# Side-chain changes in a nanobody against a Staphylococcus phage protein

The target was a protein from a Staphylococcus bacteriophage, possibly a single domain of it: MQTLERHDIKKLEGYIKNIKHYRKELRFRGYELLENHDPENIGSSKSNIPGNPIERETLKKFSDKKYNALDNIVSSVDKLLDNVSDETFEIMKLKYWNEDGEEYTWDDIADEFFISRRTLGRRRDKWLMMLADYMAYY

The starting binder was a nanobody (VHH): QVQLVESGGALVQPGGSLRLSCAASGFINNIITSRWYRQAPGKEREWVAGIVEVIGALKYEDSVKGRFTISRDDARNTVYLQMNSLKPEDTAVYYCAKLLMDEVQDATRYWGQGTQVTVSS

A model of the two together, with the target as the first chain:
Amino acid sequence: MQTLERHDIKKLEGYIKNIKHYRKELRFRGYELLENHDPENIGSSKSNIPGNPIERETLKKFSDKKYNALDNIVSSVDKLLDNVSDETFEIMKLKYWNEDGEEYTWDDIADEFFISRRTLGRRRDKWLMMLADYMAYY
Amino acid sequence: QVQLVESGGALVQPGGSLRLSCAASGFINNIITSRWYRQAPGKEREWVAGIVEVIGALKYEDSVKGRFTISRDDARNTVYLQMNSLKPEDTAVYYCAKLLMDEVQDATRYWGQGTQVTVSS
């Protein structure tokens, strides 16, 4: 995939924009998996080694589809943020994580950072393609 | 929470020089950009010079390039505008502005009250 379609752009940006939500959901799901191990099925408890809760938690997280989907989102966005320039990170903060409820348009961002709209568009496409690659999106 | 105070505006003759200061006080975190604007009577406020703070990039509007220099003193939280070879068309109220992202990730632009620069013989 050399070029992202409009729906892909919207979806990938949604992961970035809502990263705080996904981090909370991942953490909550992890706690659910730890607390929902049920000893009422005694025949299946042979693998429960007393005093080894880390191994049990790890095995449940590895097998859980919801946990794995959330982890893919969170780890991939975190990897993206570690691999963008400081300027790109500041652009992303202003565009995606401005908490006052007022969104900056791409034109506003271009003006603020003294770059052309065309250049800003290419930079956005680049960081979204990086995220898509990290996620194995397609 | 953040206050910006401009100073240094004055009446000068054409060809003269002035240095404007923009002192910031209050709880200053994570400055994204710092800019000078100006507004002449009957005109819209226009951008003059700016700093993209994270990379230290300095930018100038074409009509002031080569005559004006923006700089900063991080220890004093002060941004300067050195204005040389002043012309009557530089007459305006000059405003500094800073865009800050606070600890709750709320981007806010702060403005000073302005300082008058008049270039007249």

All structures and binding outcomes here were predicted, with no measurements behind them. Residues are numbered sequentially along each chain, not by an antibody scheme.

The site was an acidic surface of helices and loops, interrupted by the hydrophobic target residues L94, F113 and F114. From the binder's first binding loop, CDR1, I32 lay against target F113, T33 hydrogen-bonded to target E112, and R35 formed a salt bridge with target D111. In CDR2, V52 and K59 joined framework residue W47 around target F114, while binder V54 and I55 rested on the helix carrying target E87. CDR3 reached target K93, L94 and E112, along with the loop containing N98 and D100.

Each variant was built on the running best, initially the starting design, and compared with it.

## 1. T33P/L99I

When T33P/L99I went into the binder, predicted affinity for the target fell. Binder T33 had hydrogen-bonded to target E112, and L99 in CDR3 had packed against target L94 and E112. The variant could not be placed reliably on the target.

Proline lacks threonine's hydroxyl and restricts the backbone, while isoleucine branches closer to the backbone than leucine does. Either might have disturbed the fit around target E112, but their effects could not be separated. Neither was kept.

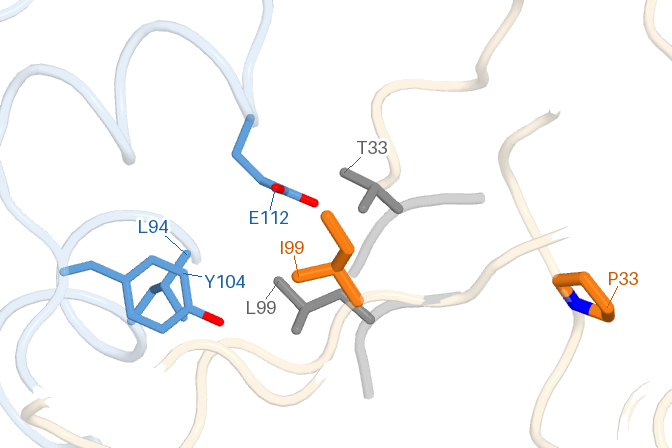
T33P/L99I is laid onto the earlier design's pose, with old side chains in gray, new ones in orange, and target L94, Y104 and E112 in blue. The close-ups each come from a single predicted structure, whose polar contacts are dashed; only those that persist from model to model count as bonds in the text.

## 2. I32Y

For the I32Y variant, the computed binding affinity declined. The CDR1 isoleucine had made a hydrophobic contact with target F113, and with tyrosine no dependable model of the complex emerged. Aromatic rings can pair well, but they need room, and this one may have been too large for the space. The binder retained I32.

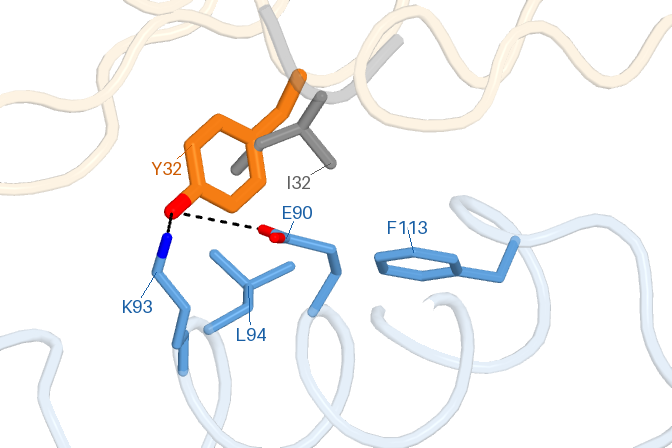
I32Y is shown with target E90, K93, L94 and F113.

## 3. K59W

K59W was flagged for a large predicted loss of affinity. Binder K59 in CDR2 had rested against target F114, a reminder that lysine can pack with its hydrocarbon stem as well as supply a charge. The variant's binding geometry was uncertain, but a broad, rigid tryptophan plausibly could not fit where a flexible chain had. The change was dropped.

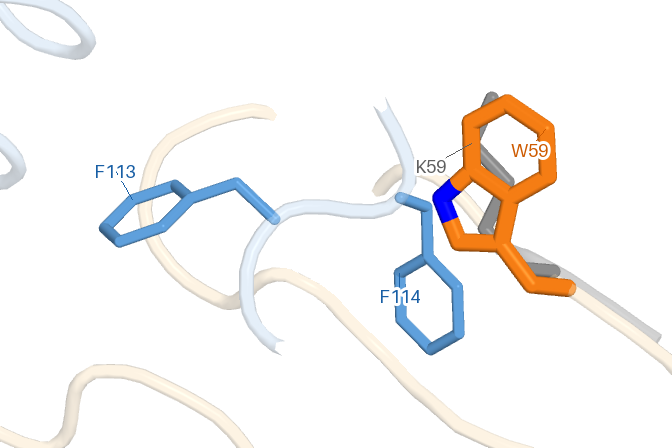
K59W is shown beside target F113 and F114.

## 4. E53Y/R109E

Putting E53Y/R109E into the binder lowered its modelled affinity. E53 in CDR2 had made no lasting contact with the target, whereas R109 in CDR3 had formed a salt bridge with target E112. The variant gave no trustworthy bound structure.

Placing a negative charge opposite that target glutamate was the likelier cause, although a contribution from E53Y could not be excluded. The starting design remained the running best.

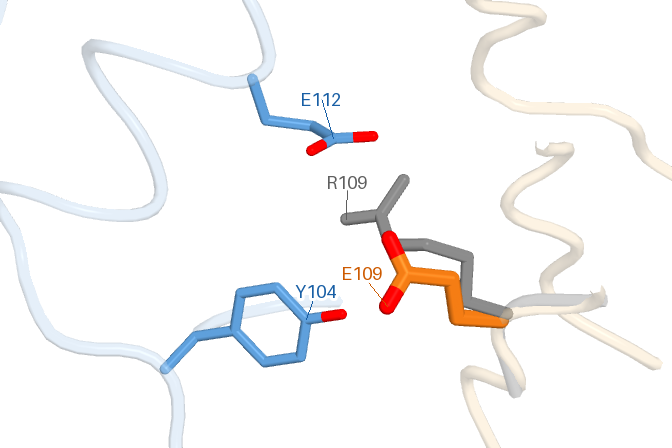
R109E is shown with target Y104 and E112.

## 5. R109K

For R109K, the expected binding affinity declined. The change preserved the positive charge that had paired with target E112, yet the binder no longer settled into a clear position. Charge alone was apparently insufficient, perhaps because lysine is shorter and lacks arginine's flat array of hydrogen-bond donors. Arginine stayed.

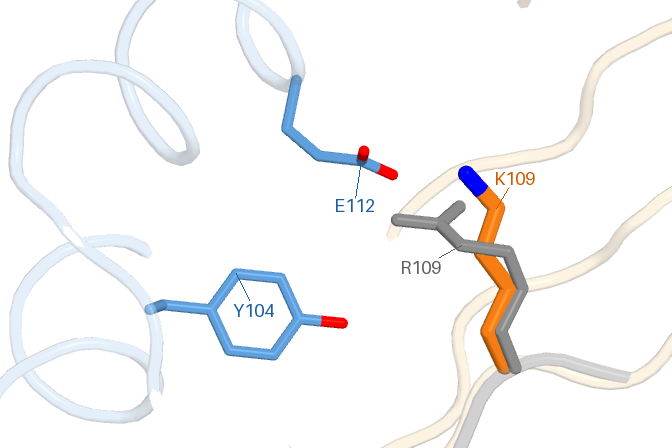
R109K is shown with target Y104 and E112.

## 6. D106H/R109N

The prediction for D106H/R109N was little or no change in affinity. In CDR3, D106 had hydrogen-bonded to the backbone of target D100, at the cost of bringing two negative charges close together. H106 instead lay against target E99 and bonded to its backbone. Binder N109 gave up the salt bridge to target E112 and only grazed target Y104, while binder R35 switched its salt bridge from target D111 to E112.

Relief of the repulsion, or the new partner for target E112, may have offset the missing arginine. With no net gain, the pair was not carried forward.

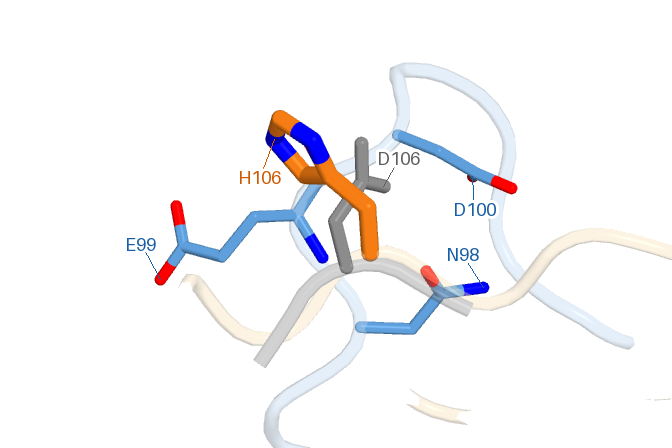
D106H is shown beside target N98, E99 and D100.

## 7. Q105Y

When Q105Y went into the binder, predicted affinity rose sharply. The CDR3 glutamine had brushed target K20, W97, N98 and E99 without engaging any of them firmly. Tyrosine packed against target K93 and W97. Elsewhere, binder R35 gained a hydrogen bond to the backbone of target E112, and binder L99 gained contact with target Y104.

A flat aromatic ring suits both a tryptophan and the stem of a lysine, so the improvement probably came from covering nonpolar surface that glutamine had left underused. This variant became the running best.

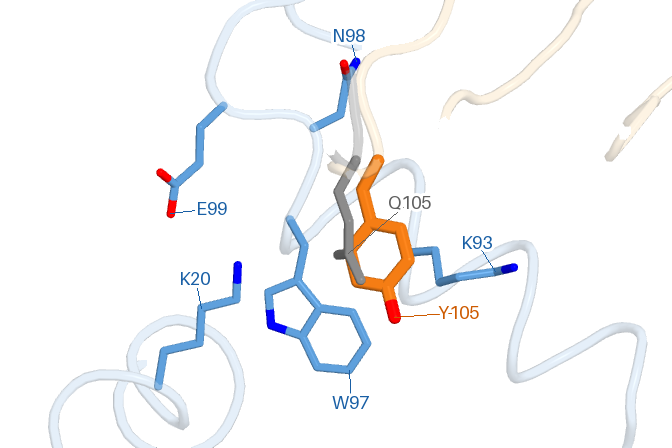
Q105Y is shown among target K20, K93, W97, N98 and E99.

## 8. V104D

For the V104D variant, the computed binding affinity held steady. Binder V104 in CDR3 had only skimmed target W97, and aspartate did the same. This side chain probably faced mostly solvent, where even a negative charge could be tolerated near an acidic target. The running best kept valine.

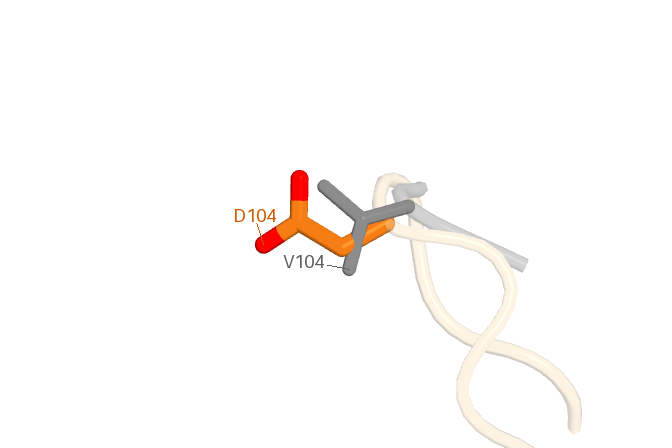
V104D is shown with no target residue close enough to draw.

## 9. V54Y

V54Y was flagged for a steep drop in predicted affinity. The CDR2 valine had nestled against D86, E87 and E90 on a target helix, and the tyrosine variant had no convincing bound arrangement. Acidic side chains have carbon stems on which a small hydrophobic group can rest, but this patch likely offered too little room for a ring. V54 was retained.

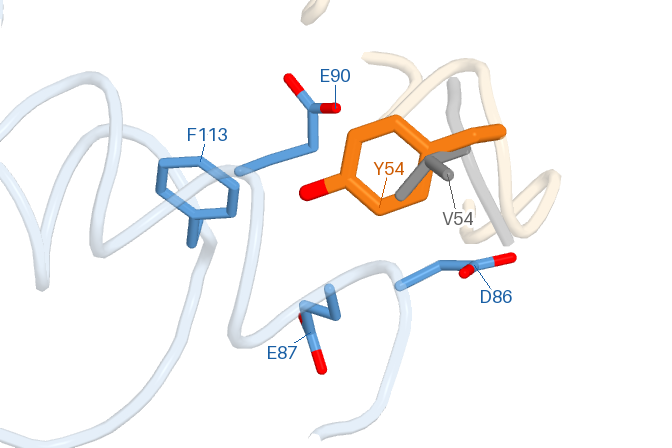
V54Y is shown with target D86, E87, E90 and F113.

## 10. R109L

With R109L in the binder, modelled affinity fell heavily. Leucine could not replace the salt bridge to target E112, and the complex could no longer be modelled with confidence. A purely nonpolar group may have been poorly suited to this polar spot. Asparagine had been tolerated here, but it can form hydrogen bonds and had come together with D106H. R109L was set aside.

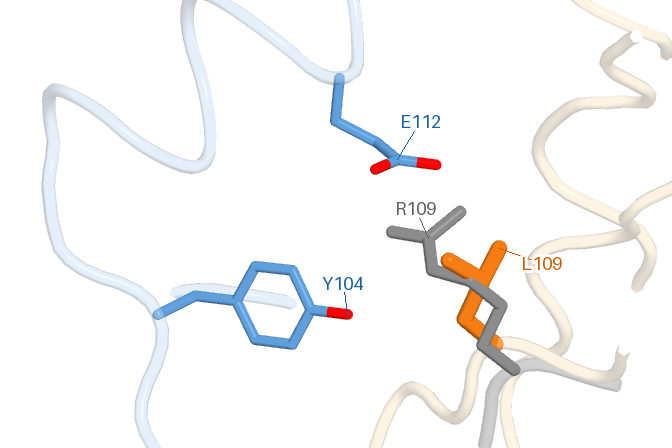
R109L is laid onto the earlier design's pose beside target Y104 and E112.

## 11. V104S

For V104S, the expected binding affinity stayed about level. Serine, like valine, made only glancing contact with target W97. That a small polar residue served as well as a hydrophobic or charged one suggested that binder position 104 contributed little. The running best was unchanged.

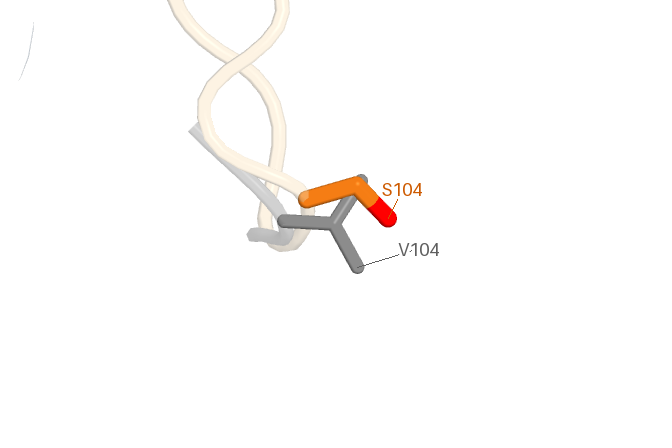
V104S is shown without target residues, none being near enough to draw.

## 12. L58T

The prediction for L58T was a gain in affinity. Binder L58 in CDR2 had no consistent contact with the target, and threonine only just reached target F114. So faint a contact did not explain the gain, though an indirect effect on the shape of CDR2 was possible. L58T joined Q105Y in the running best.

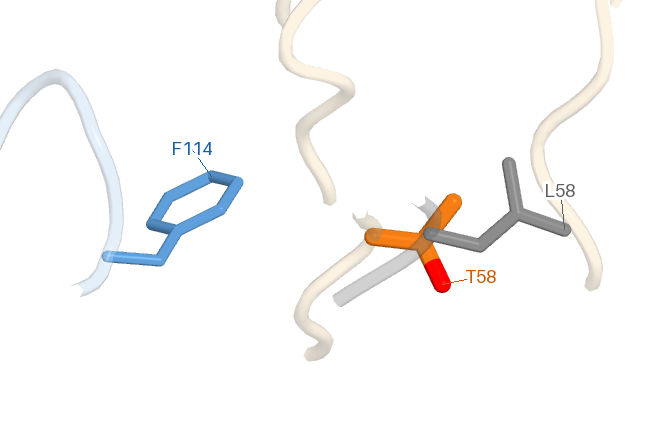
L58T is shown near target F114.

## 13. V104D

When V104D went into the binder that now carried L58T, predicted affinity held. Once more, both valine and aspartate made marginal contact with target W97. A change can behave differently after other positions have been altered, but this one was neutral in both backgrounds and was not adopted.

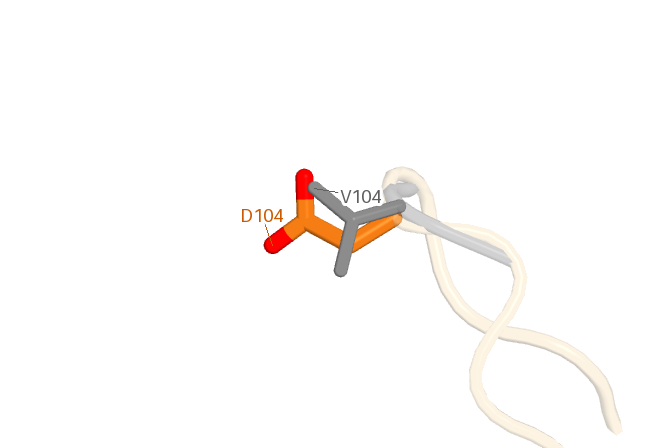
V104D appears alone, with no target residue within drawing range.

## 14. I32V/I55T

For the I32V/I55T variant, the computed binding affinity improved. Both side chains shrank while keeping their partners: V32 in CDR1 still lay against target F113, and T55 in CDR2 against target E87. Nearby, binder N30 gained a hydrogen bond to target K93.

Valine may have let CDR1 settle differently, and polar threonine may have been a better neighbour for a glutamate. Neither change was tried alone, so the credit belonged to the pair, and both entered the running best.

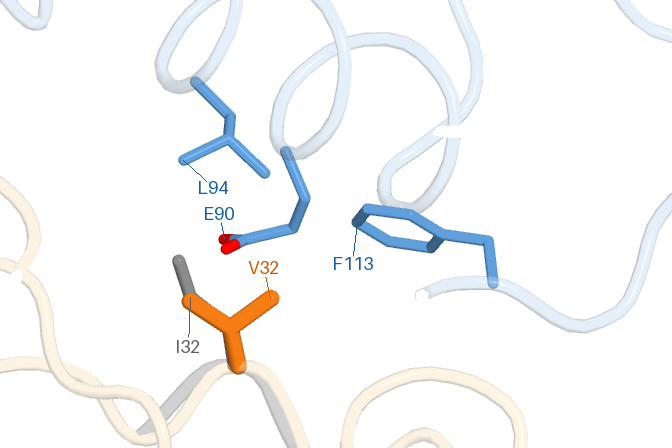
I32V is shown with target E90, L94 and F113.

## 15. Y105H

Y105H was flagged for a predicted loss of affinity. Where the CDR3 tyrosine had packed against target K93 and W97, histidine held no stable contact. The hydrogen bond from binder N30 to target K93 also disappeared, as did those from the backbones of binder A107 and R109 to target E102.

Binder M101 gained contact with target N98, and binder D106 bonded to the backbone of target G101, but these evidently did not compensate. The smaller, more polar ring seemed unable to anchor CDR3 in the same way, and Y105 stayed.

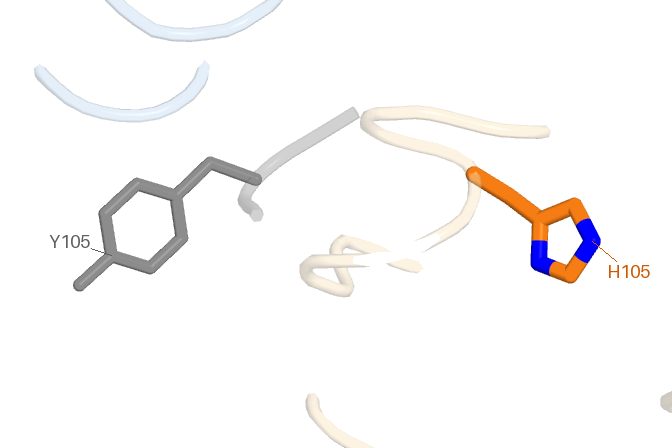
Y105H is shown with the old binder laid onto the new pose and no target residue close enough to draw.

## 16. M101D

Putting M101D into the binder greatly reduced its modelled affinity. The CDR3 methionine had lain across target K93 and L94, and no reliable placement was found for the variant. Although aspartate might seem a natural partner for the lysine, it probably sacrificed the hydrophobic packing and brought a charge beside leucine on an already acidic surface. The binder kept M101.

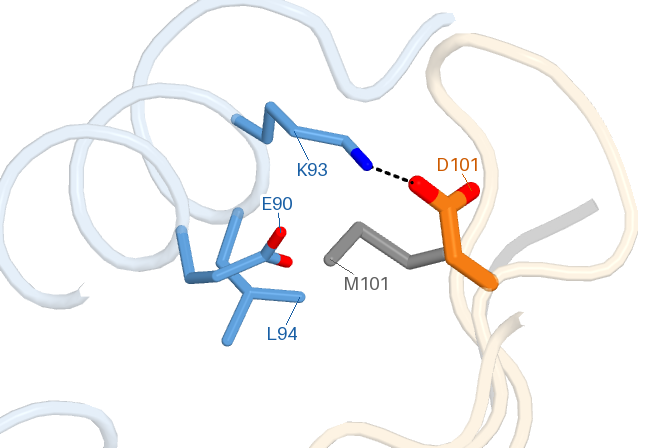
M101D is shown with target E90, K93 and L94.

## The best design

The best design overall carried I32V/I55T/L58T/Q105Y and was predicted to bind far better than the start, with a confidently modelled interface.

Its sequence was: QVQLVESGGALVQPGGSLRLSCAASGFINNIVTSRWYRQAPGKEREWVAGIVEVTGATKYEDSVKGRFTISRDDARNTVYLQMNSLKPEDTAVYYCAKLLMDEVYDATRYWGQGTQVTVSS

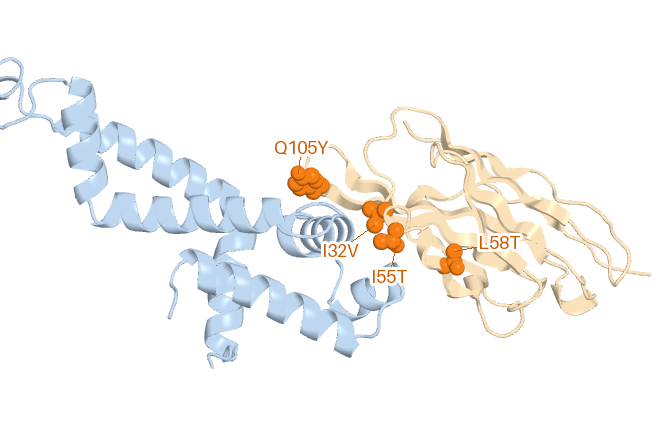
The whole final complex is shown with the target in pale blue, the binder in pale orange, and the side chains that differ from the start as orange spheres.

## What this target wants from a binder

The predictions favored nonpolar packing over the helix bearing target K93, L94 and W97. Tyrosine at binder position 105 did better there than glutamine or histidine, and methionine at 101 did far better than aspartate. Around target D111 and E112, the favored design used a polar network of binder T33, R35 and R109. Arginine at 109 outperformed both lysine and leucine, and its replacement was tolerated only in D106H/R109N.

Against target F113 and F114 and the helix from D86 to E90, the predictions favored compact or flexible side chains: binder V54 and K59, with V32 and T55 as a pair. Binder W47 and V52 also packed there but were never varied. Threonine was preferred to leucine at binder position 58 for unclear reasons, while binder position 104 accepted valine, serine or aspartate alike.

The predictions argued against large aromatic residues at binder positions 32, 54 and 59, and against giving up hydrophobic packing for a negative charge at 101. Added bulk was favored at 105, where the original side chain had only brushed the target, and disfavored at those three positions where it was already packed.